The starting design was an 86-residue minibinder that laid its second and third helices against a DNA binding protein, mostly along one strand of that target.

Target sequence: MPINLKIRKNEADKPKVKEIQDGYFFKRHNDVRIIRELESGVCCTIDLSDLSIRYYVNMQELKKMLSDWGSEVEIIRPKQANVNIGFEWRDAK

Starting design: PARELERLFDRLIRQLPPEYRGYIREIMREWRHERREFERLGRRLREEGASEREMRSWYREYMDMFPRYAKVAEAIYRNIMREVNA

Predicted starting complex, target first:
């Protein structure tokens, strides 16, 4: 998948779970996902590699899950991320 | 717990007007996808000799998926019915 994420880090200013809102990213192991909040209040996370979606009843439940994962999770602000999408036009053979 | 969740999805779909059923079907599709991916992960972990701690963590996450999707489906249903009855 040609989607790439680059993260600019500032150790003194690491995002915390409680500040998460629509448009934030998180990384766990090799999984990187963008967080989206729907008008209904339902939240989803979208895998940047295959665009699969996971749903959560609201932001509070998503934040609880992320908190339960603890140090395995890195929270990423939109402004600290660069997302590049590339593709090639060619026959599939 | 998968059977209980499938029964919930079927019930919610039957109670919705036909034009809104797609919302619950979308949730079903994504839940089934996530379930398949997690089951593949579990098989890979066992094949690689994952520790007892790792397998227990996987199991907890796998089992947490089902009530999570139940809550999502019910929330979507409530939002739809609120709009329909307004």
């Amino acid at each position: 998948m040609p989607i790439n994420l680059k993260i600019r880090k500032n150790e003194a200013d690491k995002p915390k779970v409680k500040e998460i809102q629509d448009g934030y990213f998180f990384k766990r192991h090799n999984d990187v996902r963008i967080i989206r909040e729907l008008e209904s209040g339902v939240c989803c996370t979208i895998d940047l590699s295959d665009l699969s979606i996971r749903y959560y009843v609201n932001m509070q439940e998503l934040k609880k899950m992320l908190s339960d994962w603890g140090s395995e999770v890195e929270i990423i602000r939109p402004k600290q991320a660069n997302v590049n999408i590339g593709f090639e036009w060619r026959d599939a053979k | 717990p998968a059977r209980e969740l499938e029964r919930l999805f079927d019930r919610l779909i039957r109670q919705l007007p036909p034009e809104y059923r797609g919302y619950i079907r979308e949730i079903m599709r994504e839940w089934r996808h996530e379930r398949r991916e997690f089951e593949r992960l579990g098989r890979r972990l066992r094949e690689e000799g994952a520790s007892e701690r790792e397998m227990r963590s996987w199991y907890r996450e796998y089992m947490d998926m089902f009530p999570r999707y139940a809550k999502v489906a019910e929330a979507i249903y409530r939002n739809i019915m609120r709009e329909v009855n307004a």

Binder residues Ile27, Glu30, Tyr69 and Val72 gathered around the target's Tyr55, while the binder's Arg68 and Tyr69 hydrogen bonded to its backbone. Salt bridges flanked this cluster. All structures and outcomes described here were computed, and none was tested in the laboratory. Each round compared a variant with the parent, meaning the best design up to that point.

Round 1 made Val72Phe in the third helix, where valine rested against the target's Tyr55, Tyr56 and Val57. Per the model, the substitution probably impaired recognition severely. The variant could not be placed reliably, suggesting that a ring was too bulky for the space valine filled.

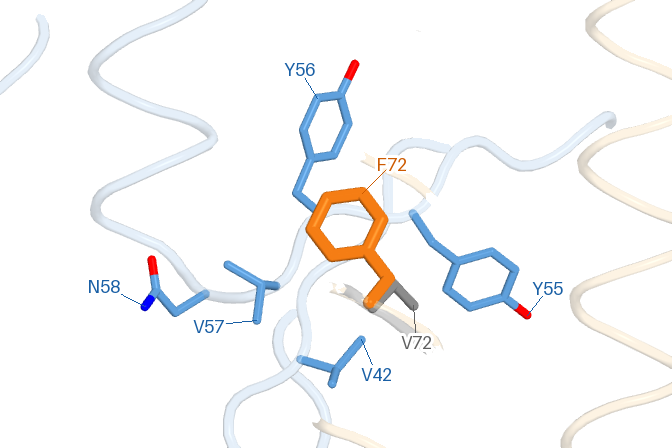
Val72Phe overlaid on the parent's pose near target residues Val42 and Tyr55 to Asn58, with the old side chain gray, the new one orange and the target's residues blue. Only one of the repeated predictions is pictured each time, with dashes for its possible hydrogen bonds; the text goes by what most predictions agree on, which may be fewer bonds.

Round 2 made Glu26Trp in the second helix, where glutamate only grazed the target's Ile53 and Tyr55. Relative to the parent, this seemed to strongly disfavor complex formation. No dependable arrangement emerged, a loss that such slight contacts did not explain.

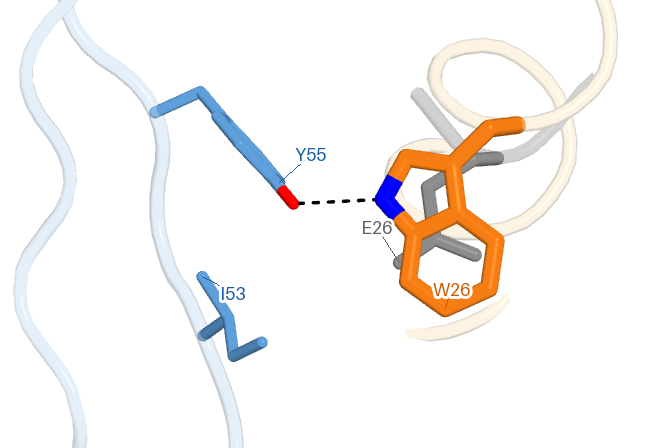
Glu26Trp beside the target's Ile53 and Tyr55.

Round 3 tested Glu37Tyr, replacing a second-helix carboxylate that lay near the like-charged Asp50 of the target. The variant was predicted to bind far more loosely than the parent. Its position became uncertain, so any relief of repulsion was apparently outweighed by losing the glutamate or adding the ring.

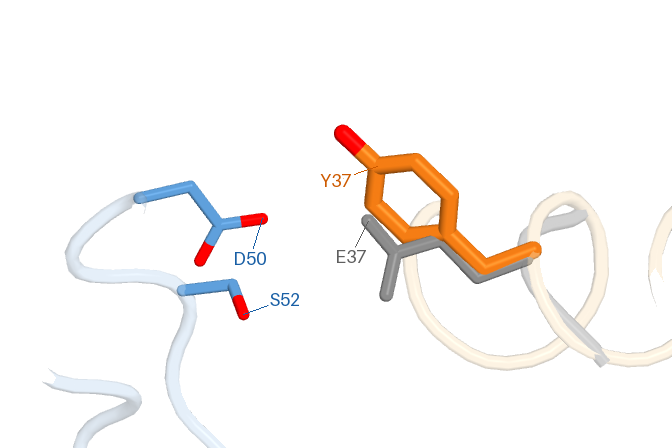
Glu37Tyr overlaid on the parent's pose near the target's Asp50 and Ser52.

Round 4 combined Glu34Asp and Val72Ala. Glu34, in the second helix, formed a salt bridge with the target's Arg54, and Val72 lay against target residues Tyr55 to Val57. The computed effect on binding was highly unfavorable, and no clear pose remained. Both shorter side chains may have fallen short of their partners, but their effects could not be separated.

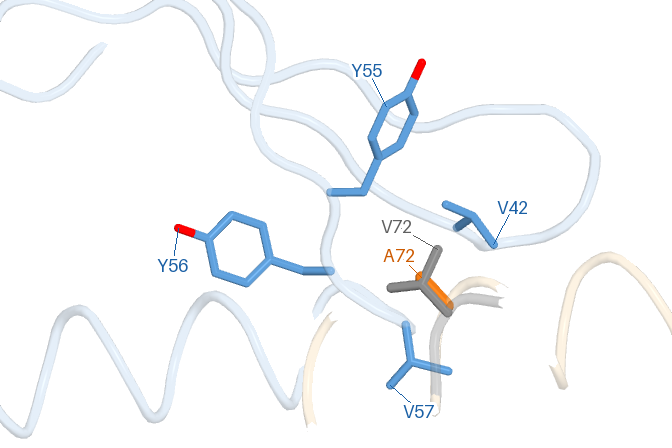
Val72Ala overlaid on the parent's pose near the target's Val42, Tyr55, Tyr56 and Val57.

Round 5 examined Glu61Leu in the binder's third helix. This glutamate paired with the target's Arg28 and both touched and hydrogen bonded to the target's Trp69. The prediction was for greatly reduced binding, with no trustworthy placement. Leucine can supply neither the charge nor the hydrogen bond, which probably accounted for the loss.

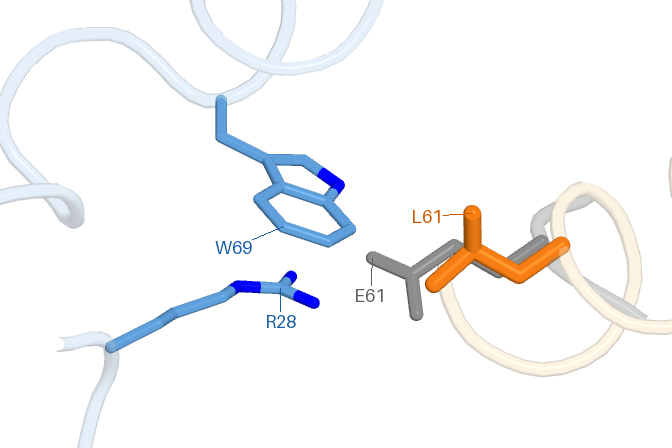
Glu61Leu overlaid on the parent's pose near the target's Arg28 and Trp69.

Round 6 paired Ile27His with Glu34Tyr, at second-helix positions that contacted the target's Tyr55 and Arg54, respectively. The model estimated that the pair sharply diminished binding, and it could not settle on a complex. Making a hydrophobic contact more polar, removing a salt bridge, or both could have been responsible.

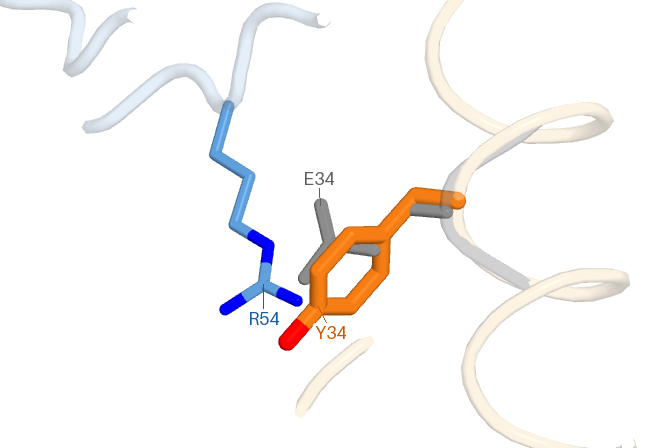
Glu34Tyr overlaid on the parent's pose beside the target's Arg54.

Round 7 made Arg68Phe in the third helix, where arginine hydrogen bonded to the backbone of the target's Tyr55 and leaned on the adjacent Tyr56. According to the model, recognition probably suffered badly. No convincing pose was found, perhaps because a phenylalanine side chain offers packing but cannot donate that hydrogen bond.

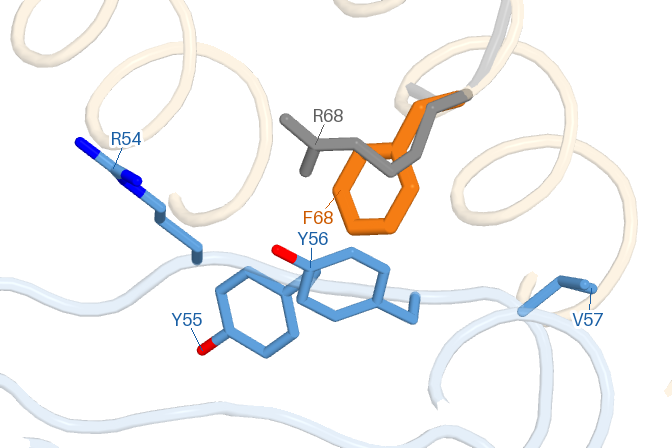
Arg68Phe overlaid on the parent's pose along target residues Arg54 to Val57.

Round 8 joined Ile27Val to Asn79Asp. Ile27 touched the target's Tyr55, while Asn79, late in the third helix, hydrogen bonded to the backbone of Ser40 in a target loop. Compared with the parent, the pair appeared to make complex formation much less favorable, leaving the modelled interface unresolved. Valine offers less surface and aspartate lacks the amide donor, so either might have contributed.

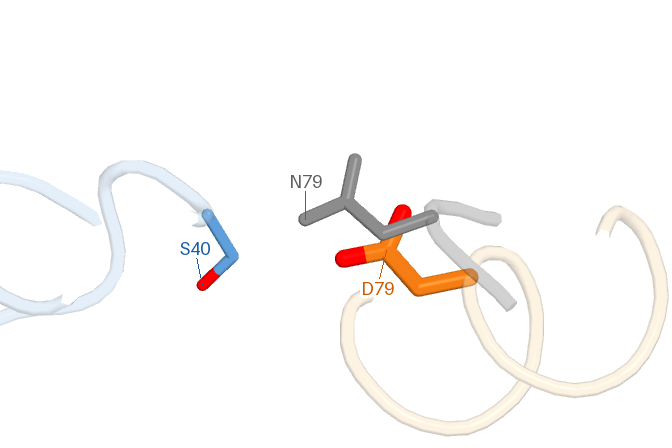
Asn79Asp beside the target's Ser40.

Round 9 combined Glu26Arg with Ile76Phe. Glu26 brushed the target's Ile53 and Tyr55, and Ile76, in the third helix, just reached the target's Val42. Binding was expected to be looser than the parent's. Arg26 kept the same faint contacts and Phe76 pressed against the target's Val42 and Tyr55, but the binder's Asn79 lost its hydrogen bond to the target's Ser40. The ring may have displaced that end of the helix, although the charge reversal could also have mattered. The starting design remained the parent.

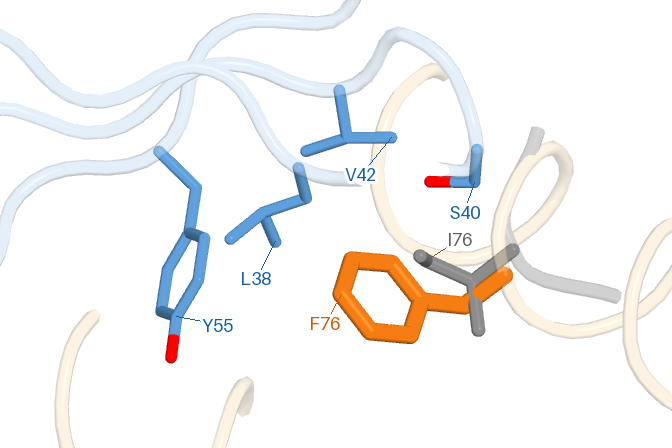
Ile76Phe among the target's Leu38, Ser40, Val42 and Tyr55.

Round 10 tested Glu30Ala in the second helix. The glutamate lay against the target's Ile53 and Tyr55 and hydrogen bonded to the Ile53 backbone. The computed effect on binding was highly favorable. Alanine kept only the Tyr55 contact, and the binder's Glu26 now settled against that ring too. A small nonpolar residue probably allowed a closer fit and avoided partly burying a charge, benefits worth more than the hydrogen bond. This variant became the parent.

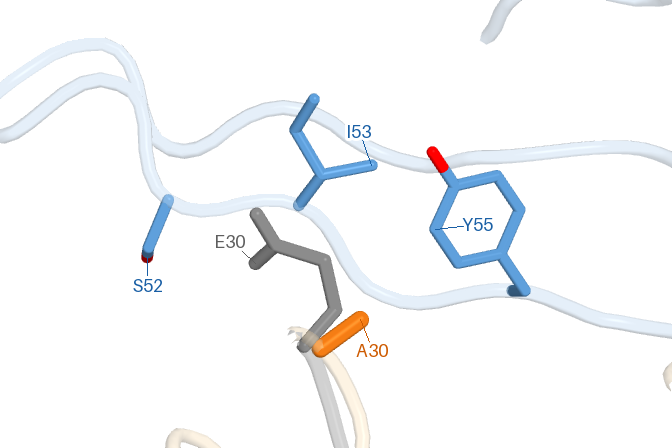
Glu30Ala beside the target's Ser52, Ile53 and Tyr55.

Round 11 examined Ile27Phe with Phe38Tyr, both in the second helix. Ile27 rested on the target's Tyr55, whereas Phe38 had no consistent target contact. The prediction was for enhanced binding. Phe27 stayed on Tyr55, and Tyr38 lightly touched the target's Arg28, Arg54 and Trp69. The binder's Glu61 recovered contacts with Trp69 that had lapsed in the parent, and its Val72 reached the target's Val42, though its Asn79 eased off the target's Ser40. Broader aromatic packing or a hydroxyl suited to polar neighbors may have helped. Both substitutions were carried forward.

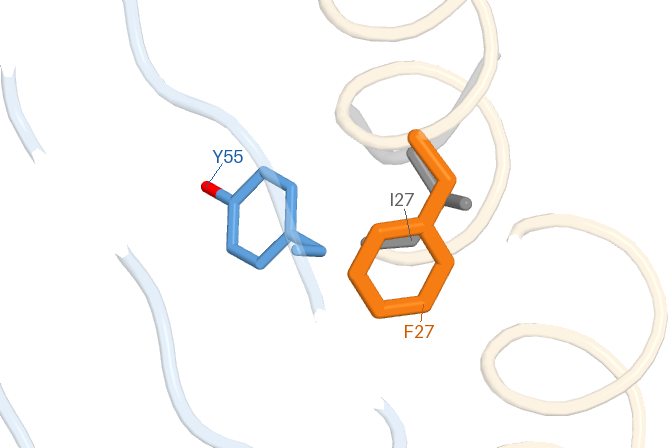
Ile27Phe beside the target's Tyr55.

Round 12 made Phe27Leu, against the target's Tyr55, and Tyr77Phe, at a third-helix position with no regular target partner. The model estimated that binding was essentially unchanged. Leu27 still met Tyr55, although the binder's Glu26 lost its packing there, and its Val72 and Ile76 lost theirs on the target's Val42. Leucine seemed an adequate hydrophobic substitute in this pairing, but the parent was retained.

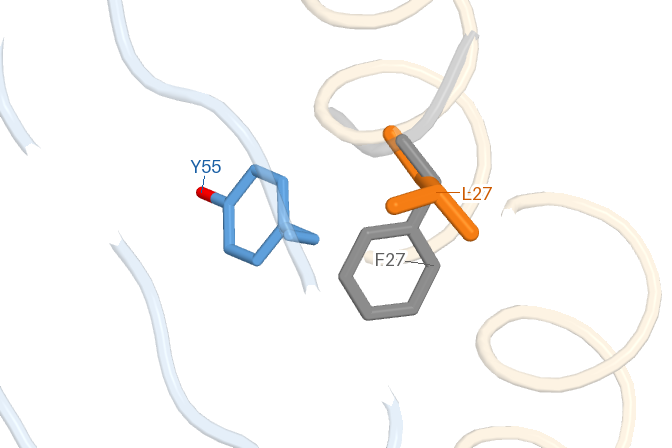
Phe27Leu beside the target's Tyr55.

Round 13 combined Ala30Glu and Glu34Gln. Ala30 touched the target's Tyr55, and Glu34 paired with the target's Arg54. Per the model, the substitutions probably impaired recognition greatly, and no reliable complex resulted. Restoring glutamate presumably undid the gain of round 10, and neutralizing the salt bridge may have added to the cost.

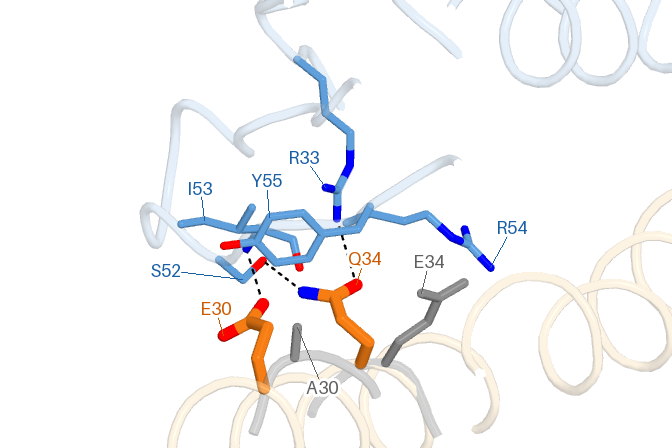
Ala30Glu and Glu34Gln near target residues Arg33 and Ser52 to Tyr55.

Round 14 made Val72Trp, where valine now nestled among the target's Val42, Tyr55, Tyr56 and Val57. Relative to the parent, this seemed to disfavor complex formation heavily. The binder had no well-defined placement, consistent with the crowding inferred for phenylalanine here.

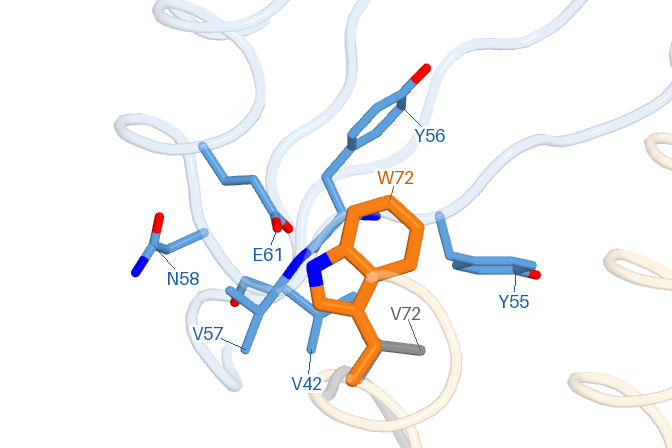
Val72Trp overlaid on the parent's pose near the target's Val42, Tyr55, Tyr56 and Val57.

Round 15 tested Asn79Tyr, at a residue that by now only skimmed the target's Ser40. The variant was predicted to bind much more loosely than the parent, and its pose was indeterminate. So faint a contact did not explain the result, though a large ring may have fitted poorly beside the loop.

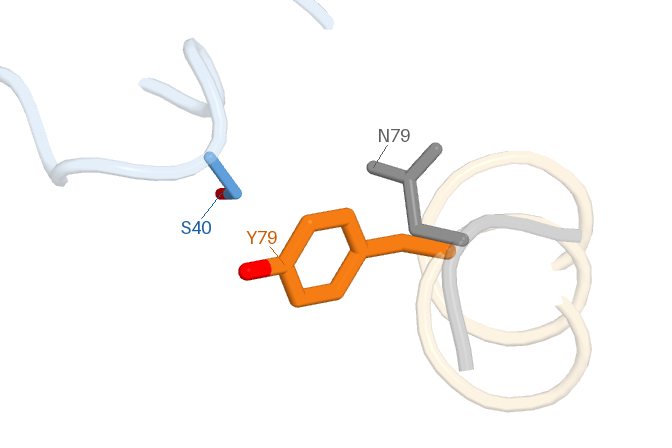
Asn79Tyr overlaid on the parent's pose beside the target's Ser40.

Round 16 paired Phe27Met with Val72Tyr. Both original residues touched the target's Tyr55, and Val72 also met its Val42, Tyr56 and Val57. The computed effect on binding was strongly unfavorable, with no credible interface. A ring at position 72 was the likelier cause, given earlier rounds, but methionine was not tested alone.

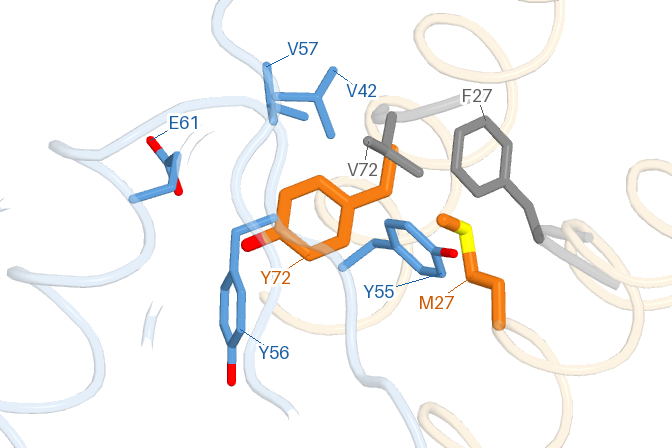
Phe27Met and Val72Tyr near the target's Val42, Tyr55, Tyr56 and Val57.

Round 17 examined Phe27Ala with Arg68Leu. Phe27 lay on the target's Tyr55, while Arg68 bonded to that residue's backbone and touched the target's Tyr56 and Glu61. The prediction was for far weaker binding, and the geometry was left in doubt. Lost packing, the lost hydrogen bond, or both probably loosened the hold on the strand.

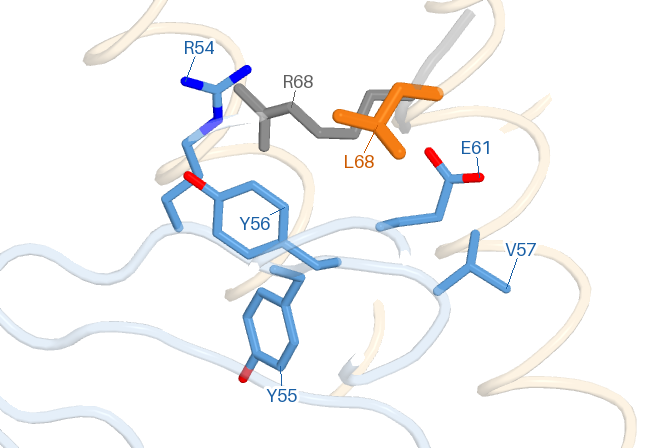
Arg68Leu near target residues Arg54 to Val57 and Glu61.

Round 18 made Tyr38Phe, removing the hydroxyl from a residue that grazed the target's Arg28, Arg54 and Trp69. The model estimated that this greatly diminished binding, and it gave no secure pose. The hydroxyl therefore appeared important in this parent, perhaps by suiting those polar neighbors. The light contacts did not explain the size of the loss, and earlier designs with Ile27 had tolerated Phe38.

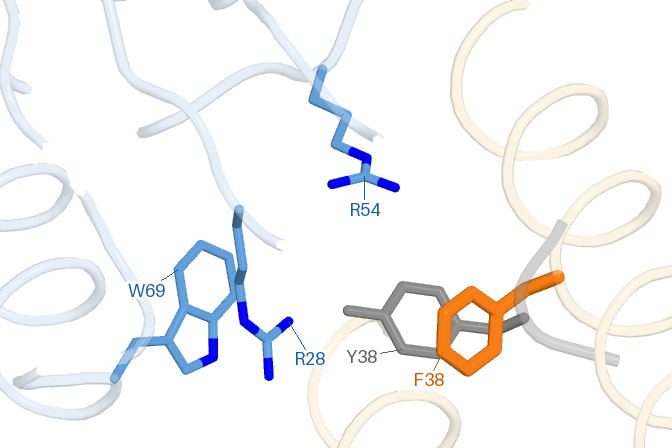
Tyr38Phe beside the target's Arg28, Arg54 and Trp69.

The best design overall was that of round 11, which carried Ile27Phe, Glu30Ala and Phe38Tyr and was predicted to bind far better than the start.

Final design: PARELERLFDRLIRQLPPEYRGYIREFMRAWRHERREYERLGRRLREEGASEREMRSWYREYMDMFPRYAKVAEAIYRNIMREVNA

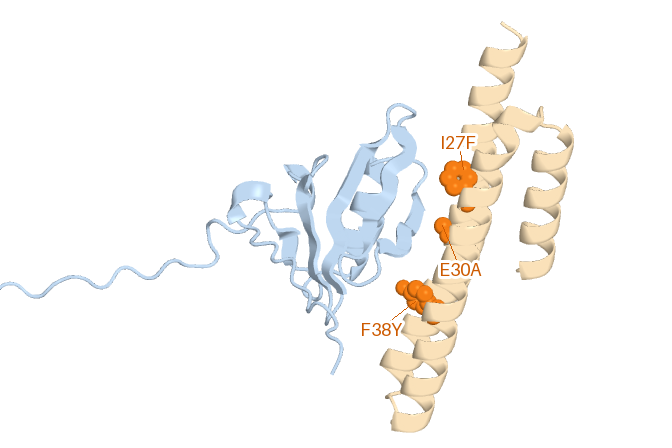
The final complex, with the target pale blue, the binder pale orange and the side chains changed by Ile27Phe, Glu30Ala and Phe38Tyr as orange spheres.

The predictions favored a binder that fitted closely around the target's Tyr55. This meant a small alanine at binder position 30, a sizable hydrophobic residue such as phenylalanine or leucine at 27, and a compact valine at 72. The binder's Arg68 and Tyr69 held the strand's backbone, its Glu26 hydrogen bonded to Tyr55 in the final model, and its Ile76 covered the target's Val42. Around this center, the predictions favored glutamates facing target arginines: binder position 34 with Arg54, 37 with Arg33 and Arg54, and 61 with Arg28. The binder's Lys71 paired with the target's Glu61, and tyrosine was preferred at binder position 38, at least alongside Phe27. The changes to avoid in the binder were glutamate at 30, leucine at 61, and aromatic rings at 26, 37, 68, 79 and, most consistently, 72.